Substitutions in a minibinder against a Verrucomicrobiota ATP-binding protein

A glutamate in a strand of the target, an ATP-binding protein from Verrucomicrobiota, offered both its backbone and its side chain to a 71-residue minibinder. All structures and binding changes described here came from a prediction model, and none was measured.

Target sequence, possibly a single domain: MKRTKKKIEFSSHTGNLALMRNYVRAFLERFPFSERQRTLMVLGVDEACTNIIRYAYRLRDDQLISLSLEGGNDCVCLRLRDYGQQAGPNSMKSRPADLIKPGGLGLHLIRNAFDQVDYVLRSRGTELVLTKNLE

Starting binder: MRIKLNKPLKEYIKIAKKQPVYKNFTDEEIRELLREFYDEPSDDSIINFDIIKDENSGYSILIFEDVEEEQ

Structure prediction before any mutation:
């Protein structure tokens, strides 16, 4: 089984999101996902990027977003990294549903698209780890 | 527009520091970003990367791809 590893880095400008979506879709086409699965995963990553722009970067458009794409024998793993404001221990992480309901479907899109969704707080910013099994 | 570049790490850092996406990063932090993708690159390691740039808006994405391992 081939191992595939790719990374893109771009600014938090919404104009980059179309390029990001195209890149993610092209990566996922290397794996035996259905068109529906690919579409849901692309939408989920897009929503995650929008959340970073809105909340970690407070609509600043000149901050770094890093997206790592890795595929192996059993799964693909996407890692979305920001260097912005983290959810505080007492505010955002404990009440994400109460504080973040823009459009109503954001977290559901991400969780519906992937088998595992993990937020990892880093010394600077946050890393979102998204895993989809190859079944 | 997509431009493919192949530069030693020390030259890559000079190019990267000119990109808006890295404006708030030190040389050391840019090296750390590469270490998340490349295992232990030296100053002479060749970094293969693409820059996709929109001439009108100035939007850009940097793309890094590892070589796929074949059986």
């Amino acid at each position: 089984m081939k191992r595939t590893k790719k990374k893109i880095e771009f600014s938090s400008h919404t104009g980059n999101l179309a390029l990001m979506r195209n890149y993610v879709r092209a990566f996922l086409e290397r794996f035996p996902f259905s068109e529906r699965q690919r579409t849901l995963m692309v939408l989920g990553v897009d929503e995650a990027c929008t959340n970073i722009i809105r909340y970690a970067y407070r609509l600043r458009d000149d901050q770094l977003i890093s997206l790592s794409l890795e595929g192996g024998n059993d799964c693909v793993c996407l890692r979305l990294r920001d260097y912005g404001q983290q959810a505080g221990p007492n505010s955002m992480k404990s009440r994400p549903a109460d504080l973040i309901k823009p459009g109503g479907l954001g977290l559901h899109l991400i969780r519906n698209a992937f088998d595992q969704v993990d937020y990892v707080l880093r010394s600077r910013g946050t890393e979102l780890v998204l895993t989809k099994n190859l079944e | 527009m997509r431009i493919k570049l192949n530069k030693p790490l020390k030259e890559y850092i000079k190019i990267a520091k000119k990109q808006p996406v890295y404006k708030n990063f030190t040389d050391e932090e840019i090296r750390e970003l590469l270490r998340e993708f490349y295992d232990e690159p030296s100053d002479d390691s060749i970094i293969n990367f693409d820059i996709i740039k929109d001439e009108n808006s100035g939007y850009s994405i940097l793309i890094f791809e590892d070589v796929e391992e074949e059986q």

That glutamate was E9. The binder's third strand paired with the target strand through backbone hydrogen bonds from L62, F64 and D66 to target E9, K7 and K5. Binder I61 and I63 lay against target I8, F10, L19 and Y23, while binder V21, F25 and L33 gathered around target L64. Each design was made from the best design so far and compared with it.

I61V/E68Q, both in the binder's third strand, left predicted affinity about the same. V61 kept target F10 and L19 and exchanged N16 for I8. Q68 formed a backbone hydrogen bond with target R3, which E68 had only grazed, but binder E65 lost its hydrogen bond to target Y23 and V21 lost F10. The gains and losses may have cancelled, and the pair was not kept.

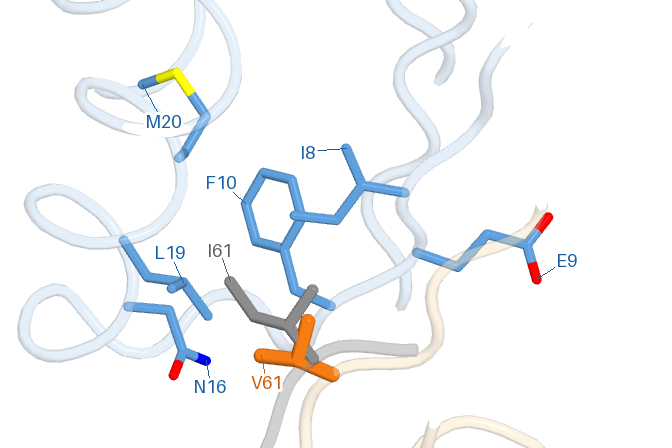
I61V near target I8, F10, N16 and L19, with the old side chain in gray, the new one in orange and target residues in blue. The close-ups each come from a single predicted structure, whose polar contacts are dashed; the text counts only contacts that most of the models share.

Y22Q, in a binder loop, made the design far less likely to bind, by the model. The tyrosine had rested against target E9 and hydrogen-bonded to it, whereas the variant could not be placed reliably. Glutamine can also donate a hydrogen bond, so the ring's shape and rigidity probably mattered. Y22 was retained.

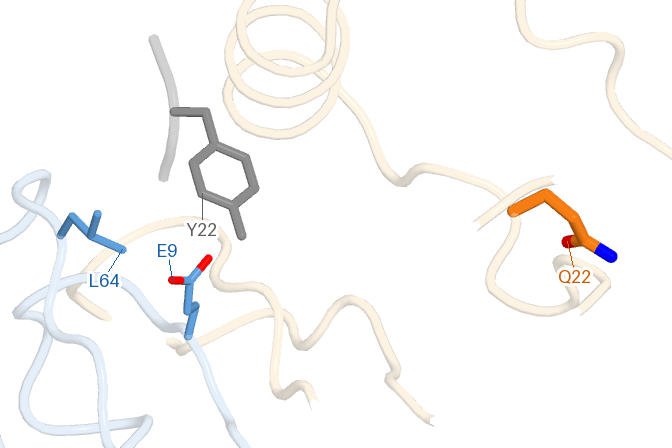
Y22Q near target E9 and L64, with the variant laid onto the earlier design's pose.

With Q71M, at the binder's C-terminus, the modelled interaction was essentially unchanged. Q71 had made no lasting contact, and M71 formed a backbone hydrogen bond with target M1. A bond between two chain ends, which are often mobile, may be worth little, and the substitution was dropped.

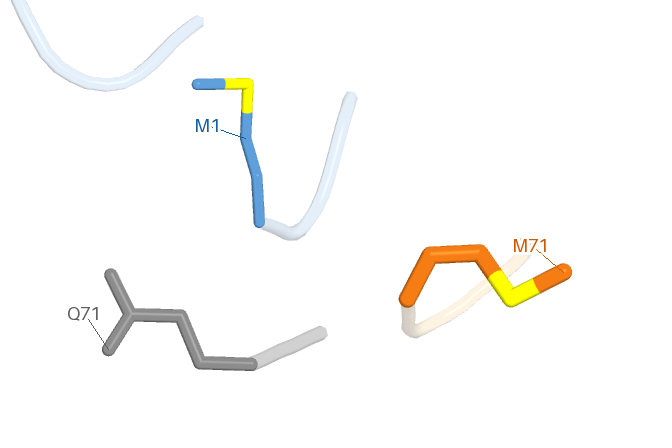
Q71M near target M1, with the old binder laid onto the new pose.

Q71F also left predicted affinity level. Like the glutamine, the phenylalanine found no stable partner on the target, so the added hydrophobic surface apparently went unused. The starting binder remained the best design so far.

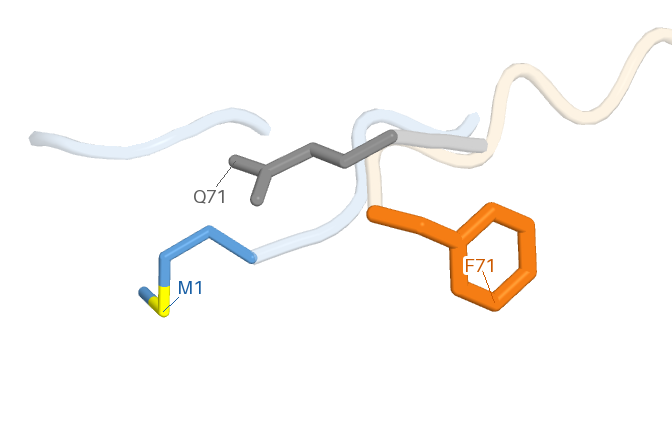
Q71F near target M1.

Predicted affinity rose with V67E, in the binder's third strand. The valine had made no consistent contact, whereas the longer, negatively charged glutamate formed a salt bridge with target R30. This charge pairing probably explained the gain, which came even though binder F64 lost its packing against target E9. V67E was carried forward.

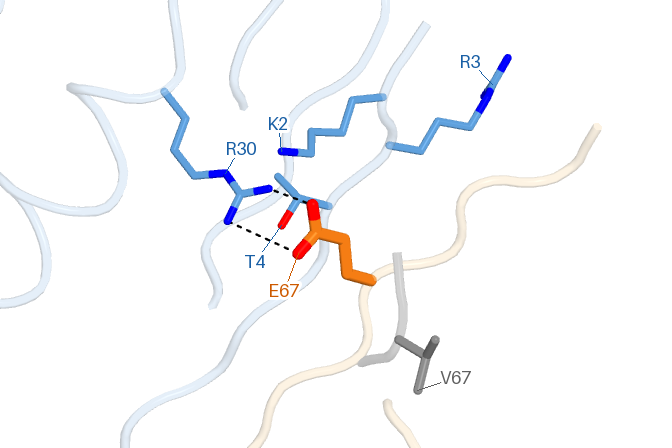
V67E near target K2, R3, T4 and R30.

I61T, in the same strand, made the modelled interaction stronger. Threonine touched target I8, F10 and L19, just as isoleucine had in the V67E design. Elsewhere, binder Y59 reached target S11 and moved its hydrogen bond from H13 to D61, binder V21 reached Q63, and Y22 stopped packing against E9. Size alone was an unlikely cause, since the similarly sized valine had brought no gain, although it was tested with E68Q and without V67E. The local contacts did not explain the improvement. I61T was kept alongside V67E.

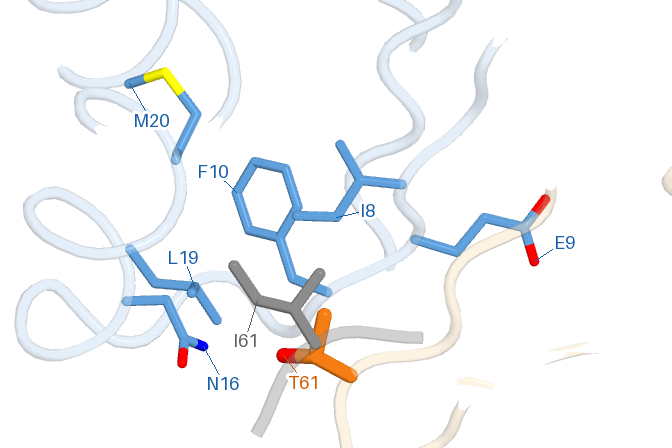
I61T near target I8, F10 and L19.

After E70V, in the binder's tail, the design was about as likely to bind as before, by the model. The glutamate had hydrogen-bonded to the backbone of target M1, which valine merely brushed. That terminal bond seemed dispensable, and the substitution was not adopted.

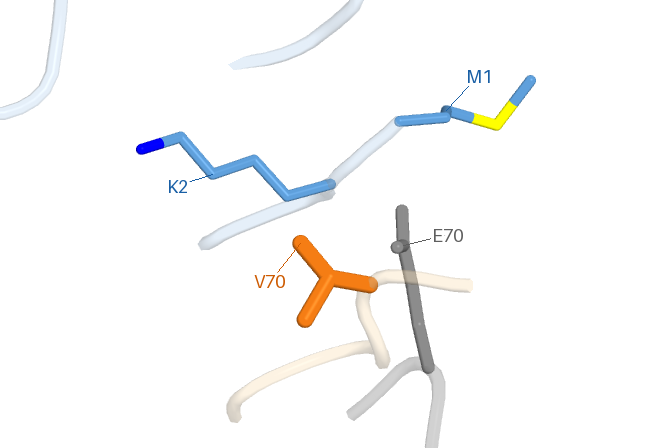
E70V near target M1 and K2.

L33Y/F64T, in the binder's second helix and third strand, caused a large fall in predicted affinity. L33 had lain against target L64 and Y83 and shared a hydrogen bond with K7 involving the backbone. F64 had paired with the K7 backbone and covered K7 and E9. The variant had no dependable pose. Tyrosine may have crowded the leucine's space, or threonine may have left the target strand uncovered, but the effects could not be separated. Both were discarded.

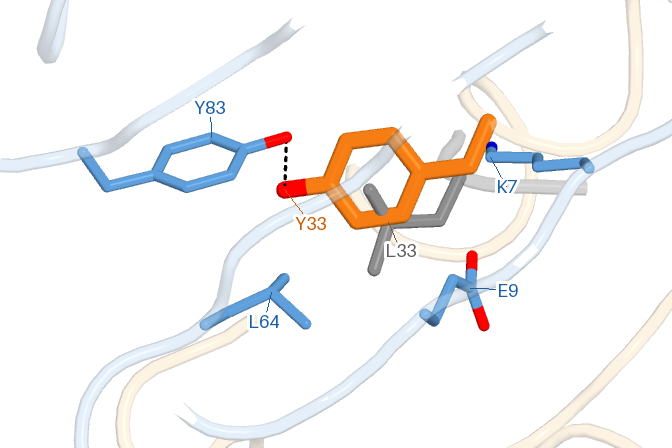
L33Y near target K7, E9, L64 and Y83.

Y59H/D66S, toward opposite ends of the binder's third strand, had no appreciable effect on the modelled interaction. The smaller histidine still touched target S11 and D62 but lost the tyrosine's contacts with H13 and D61, including the hydrogen bond. S66 preserved the backbone bond to target K5, which does not require an aspartate side chain. The pair was not kept.

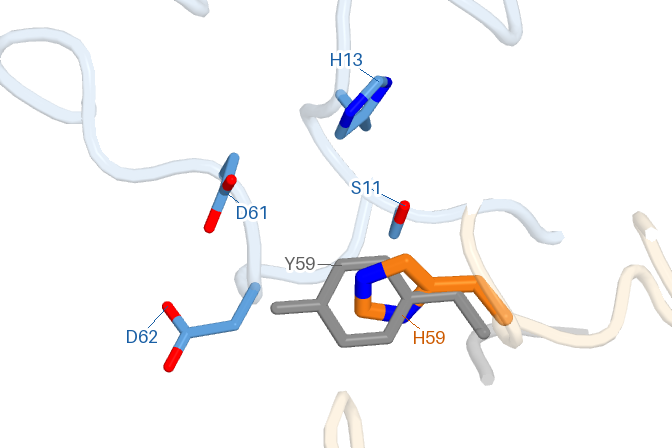
Y59H near target S11, H13, D61 and D62.

Predicted affinity held steady with D54N, in the binder's second strand. The aspartate had no regular partner, while asparagine, whose amide can donate hydrogen bonds, bonded to target N16 and the backbone of G15. Such bonds may do little more than replace those made to water. V67E/I61T remained the best design so far.

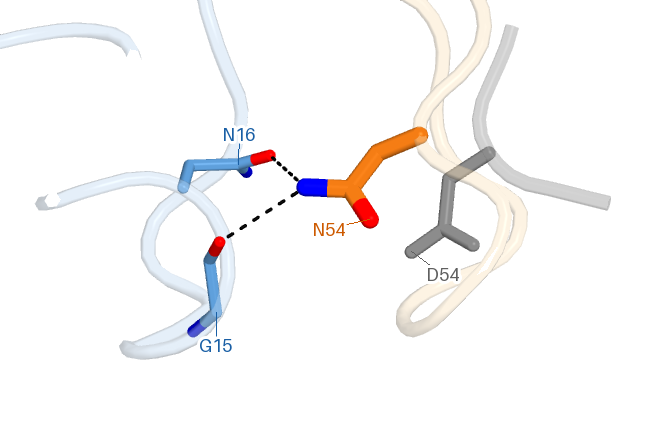
D54N near target G15 and N16.

V21Q/L62F, in a binder loop and the third strand, made binding more likely, by the model. Q21 kept the valine's contacts with target S11 and L64 and exchanged Q63 for F10. F62, like the leucine, met the target only through its backbone bond with E9. Binder P20 now lay against target D62 and Y22 packed on E9 again, while Y59 lost H13 and D61. The loop may have seated better, but neither substitution could be credited alone. Both were carried forward.

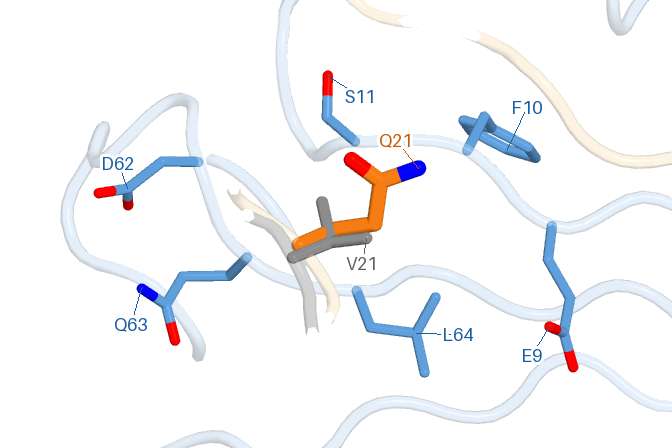
V21Q near target F10, S11, Q63 and L64.

The loop substitutions F25S/F37Q weakened the modelled interaction. F25 had covered target L64 and Y83, and serine held neither. F37 had lain across target K5, K6 and K7, whose long aliphatic stems suit an aromatic ring, whereas glutamine only skimmed K5 and K7. Binder E36 also lost its salt bridge to target K7 and came near the like-charged E127. Lost aromatic packing was a plausible cause, though each ring's share was unknown, and the pair was dropped.

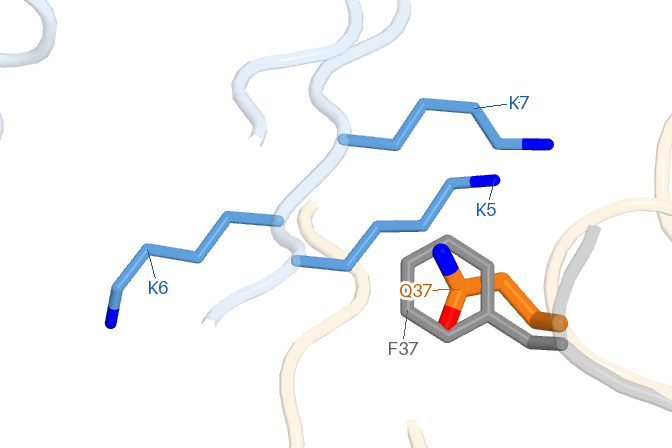
F37Q near target K5, K6 and K7.

P20K, in the loop bearing Q21 and Y22, left predicted affinity much as it was. The proline had rested on target D62. Lysine, despite its complementary charge, made only glancing contact and no salt bridge, and binder Q21 lost target F10. P20 was retained.

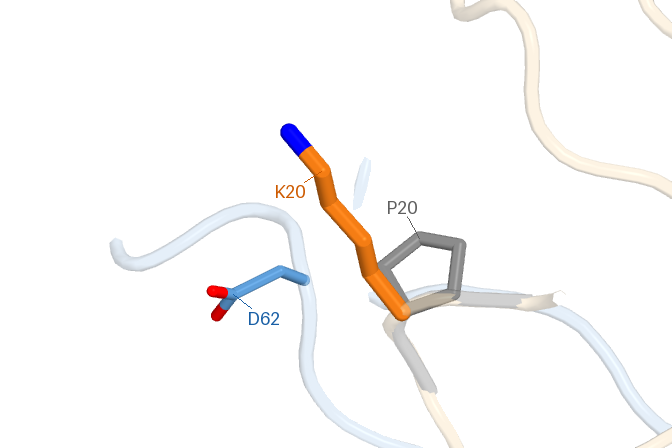
P20K near target D62.

With E36D/F37P, in the loop after the binder's second helix, predicted affinity fell sharply. E36 had formed a salt bridge with target K7, a hydrogen bond with S68 and a backbone-mediated bond with K5, while F37 had covered K5 through K7. Neither replacement stayed in contact, and binder P20, Q21 and Y22 also lost packing. Aspartate's shorter reach and proline's constrained backbone could each have displaced the loop. The pair was discarded.

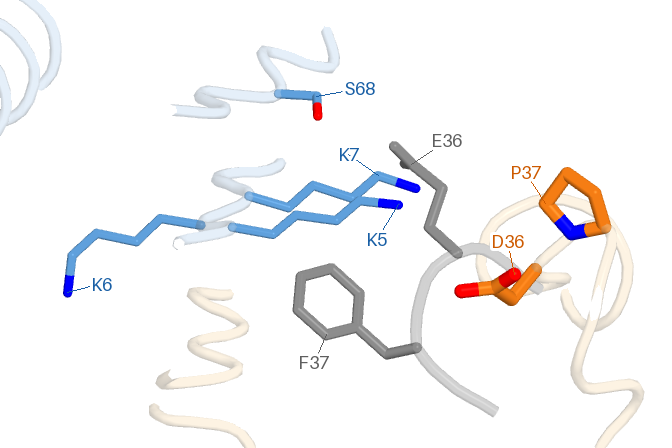
E36D/F37P near target K5, K6, K7 and S68.

F62H, in the binder's third strand, made the modelled interaction far weaker. F62 had contributed only a backbone bond to target E9, which histidine could in principle also make, yet no trustworthy pose emerged. Since leucine and phenylalanine had both been tolerated, a hydrophobic side chain here probably supported the binder's own fold or held the strand in place. F62 was retained.

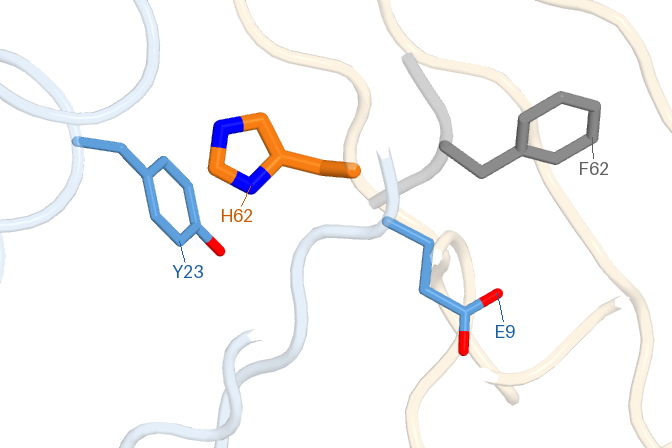
F62H near target E9 and Y23, with the variant laid onto the earlier design's pose.

D54N, now in the design containing V21Q/L62F, again made no real difference to predicted affinity. The aspartate lightly touched target H13 and N16, and asparagine once more hydrogen-bonded to N16 and the G15 backbone. These bonds thus brought no evident benefit in either background, and D54 stayed.

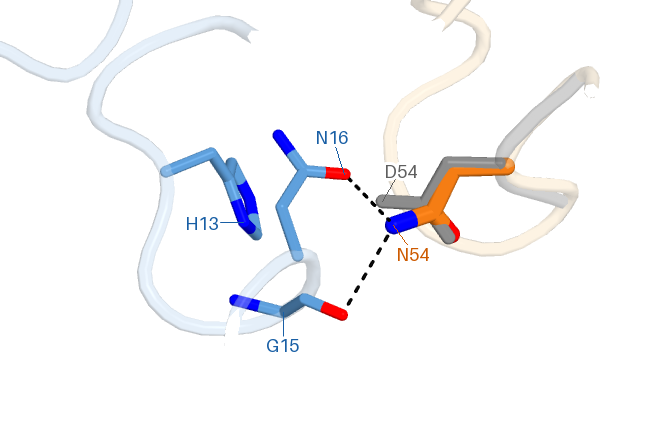
D54N near target H13, G15 and N16.

The best design overall was V21Q/I61T/L62F/V67E. It had a confidently modelled interface and was predicted to be far more likely to bind than the starting binder.

Final binder: MRIKLNKPLKEYIKIAKKQPQYKNFTDEEIRELLREFYDEPSDDSIINFDIIKDENSGYSTFIFEDEEEEQ

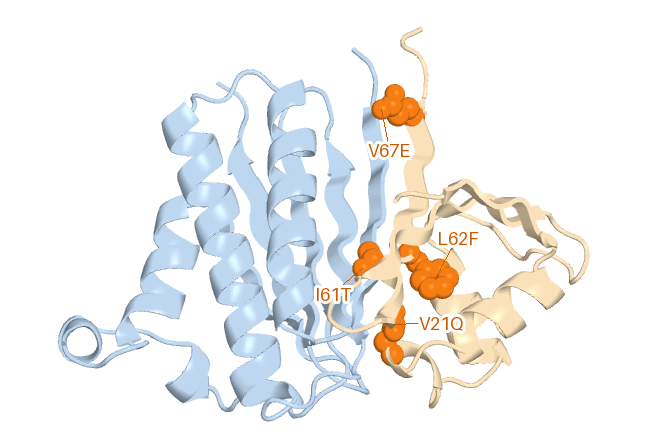
The final complex, with the target in pale blue, the binder in pale orange and side chains that differ from the start as orange spheres.

The predictions favored a binder strand paired with target K5, K7 and E9 through positions 66, 64 and 62, with leucine or phenylalanine at 62. They favored tyrosine at 22 against target E9, threonine at 61 against I8, F10 and L19, and glutamate at 67 within reach of R30. Glutamine at 21 was favored together with F62. Binder I63 and E65, facing target I8, Y23 and K6, were part of the interface but were never varied.

Paired substitutions further suggested keeping hydrophobic F25 and L33 over target L64 and Y83, aromatic F37 and F64 along the lysine-rich strand, and the long acidic E36 beside K7. The changes to avoid, by the model, were glutamine at 22, histidine at 62, and combinations that removed those rings or shortened E36. Extra hydrogen bonds from positions 54, 68 and 71 brought no predicted gain.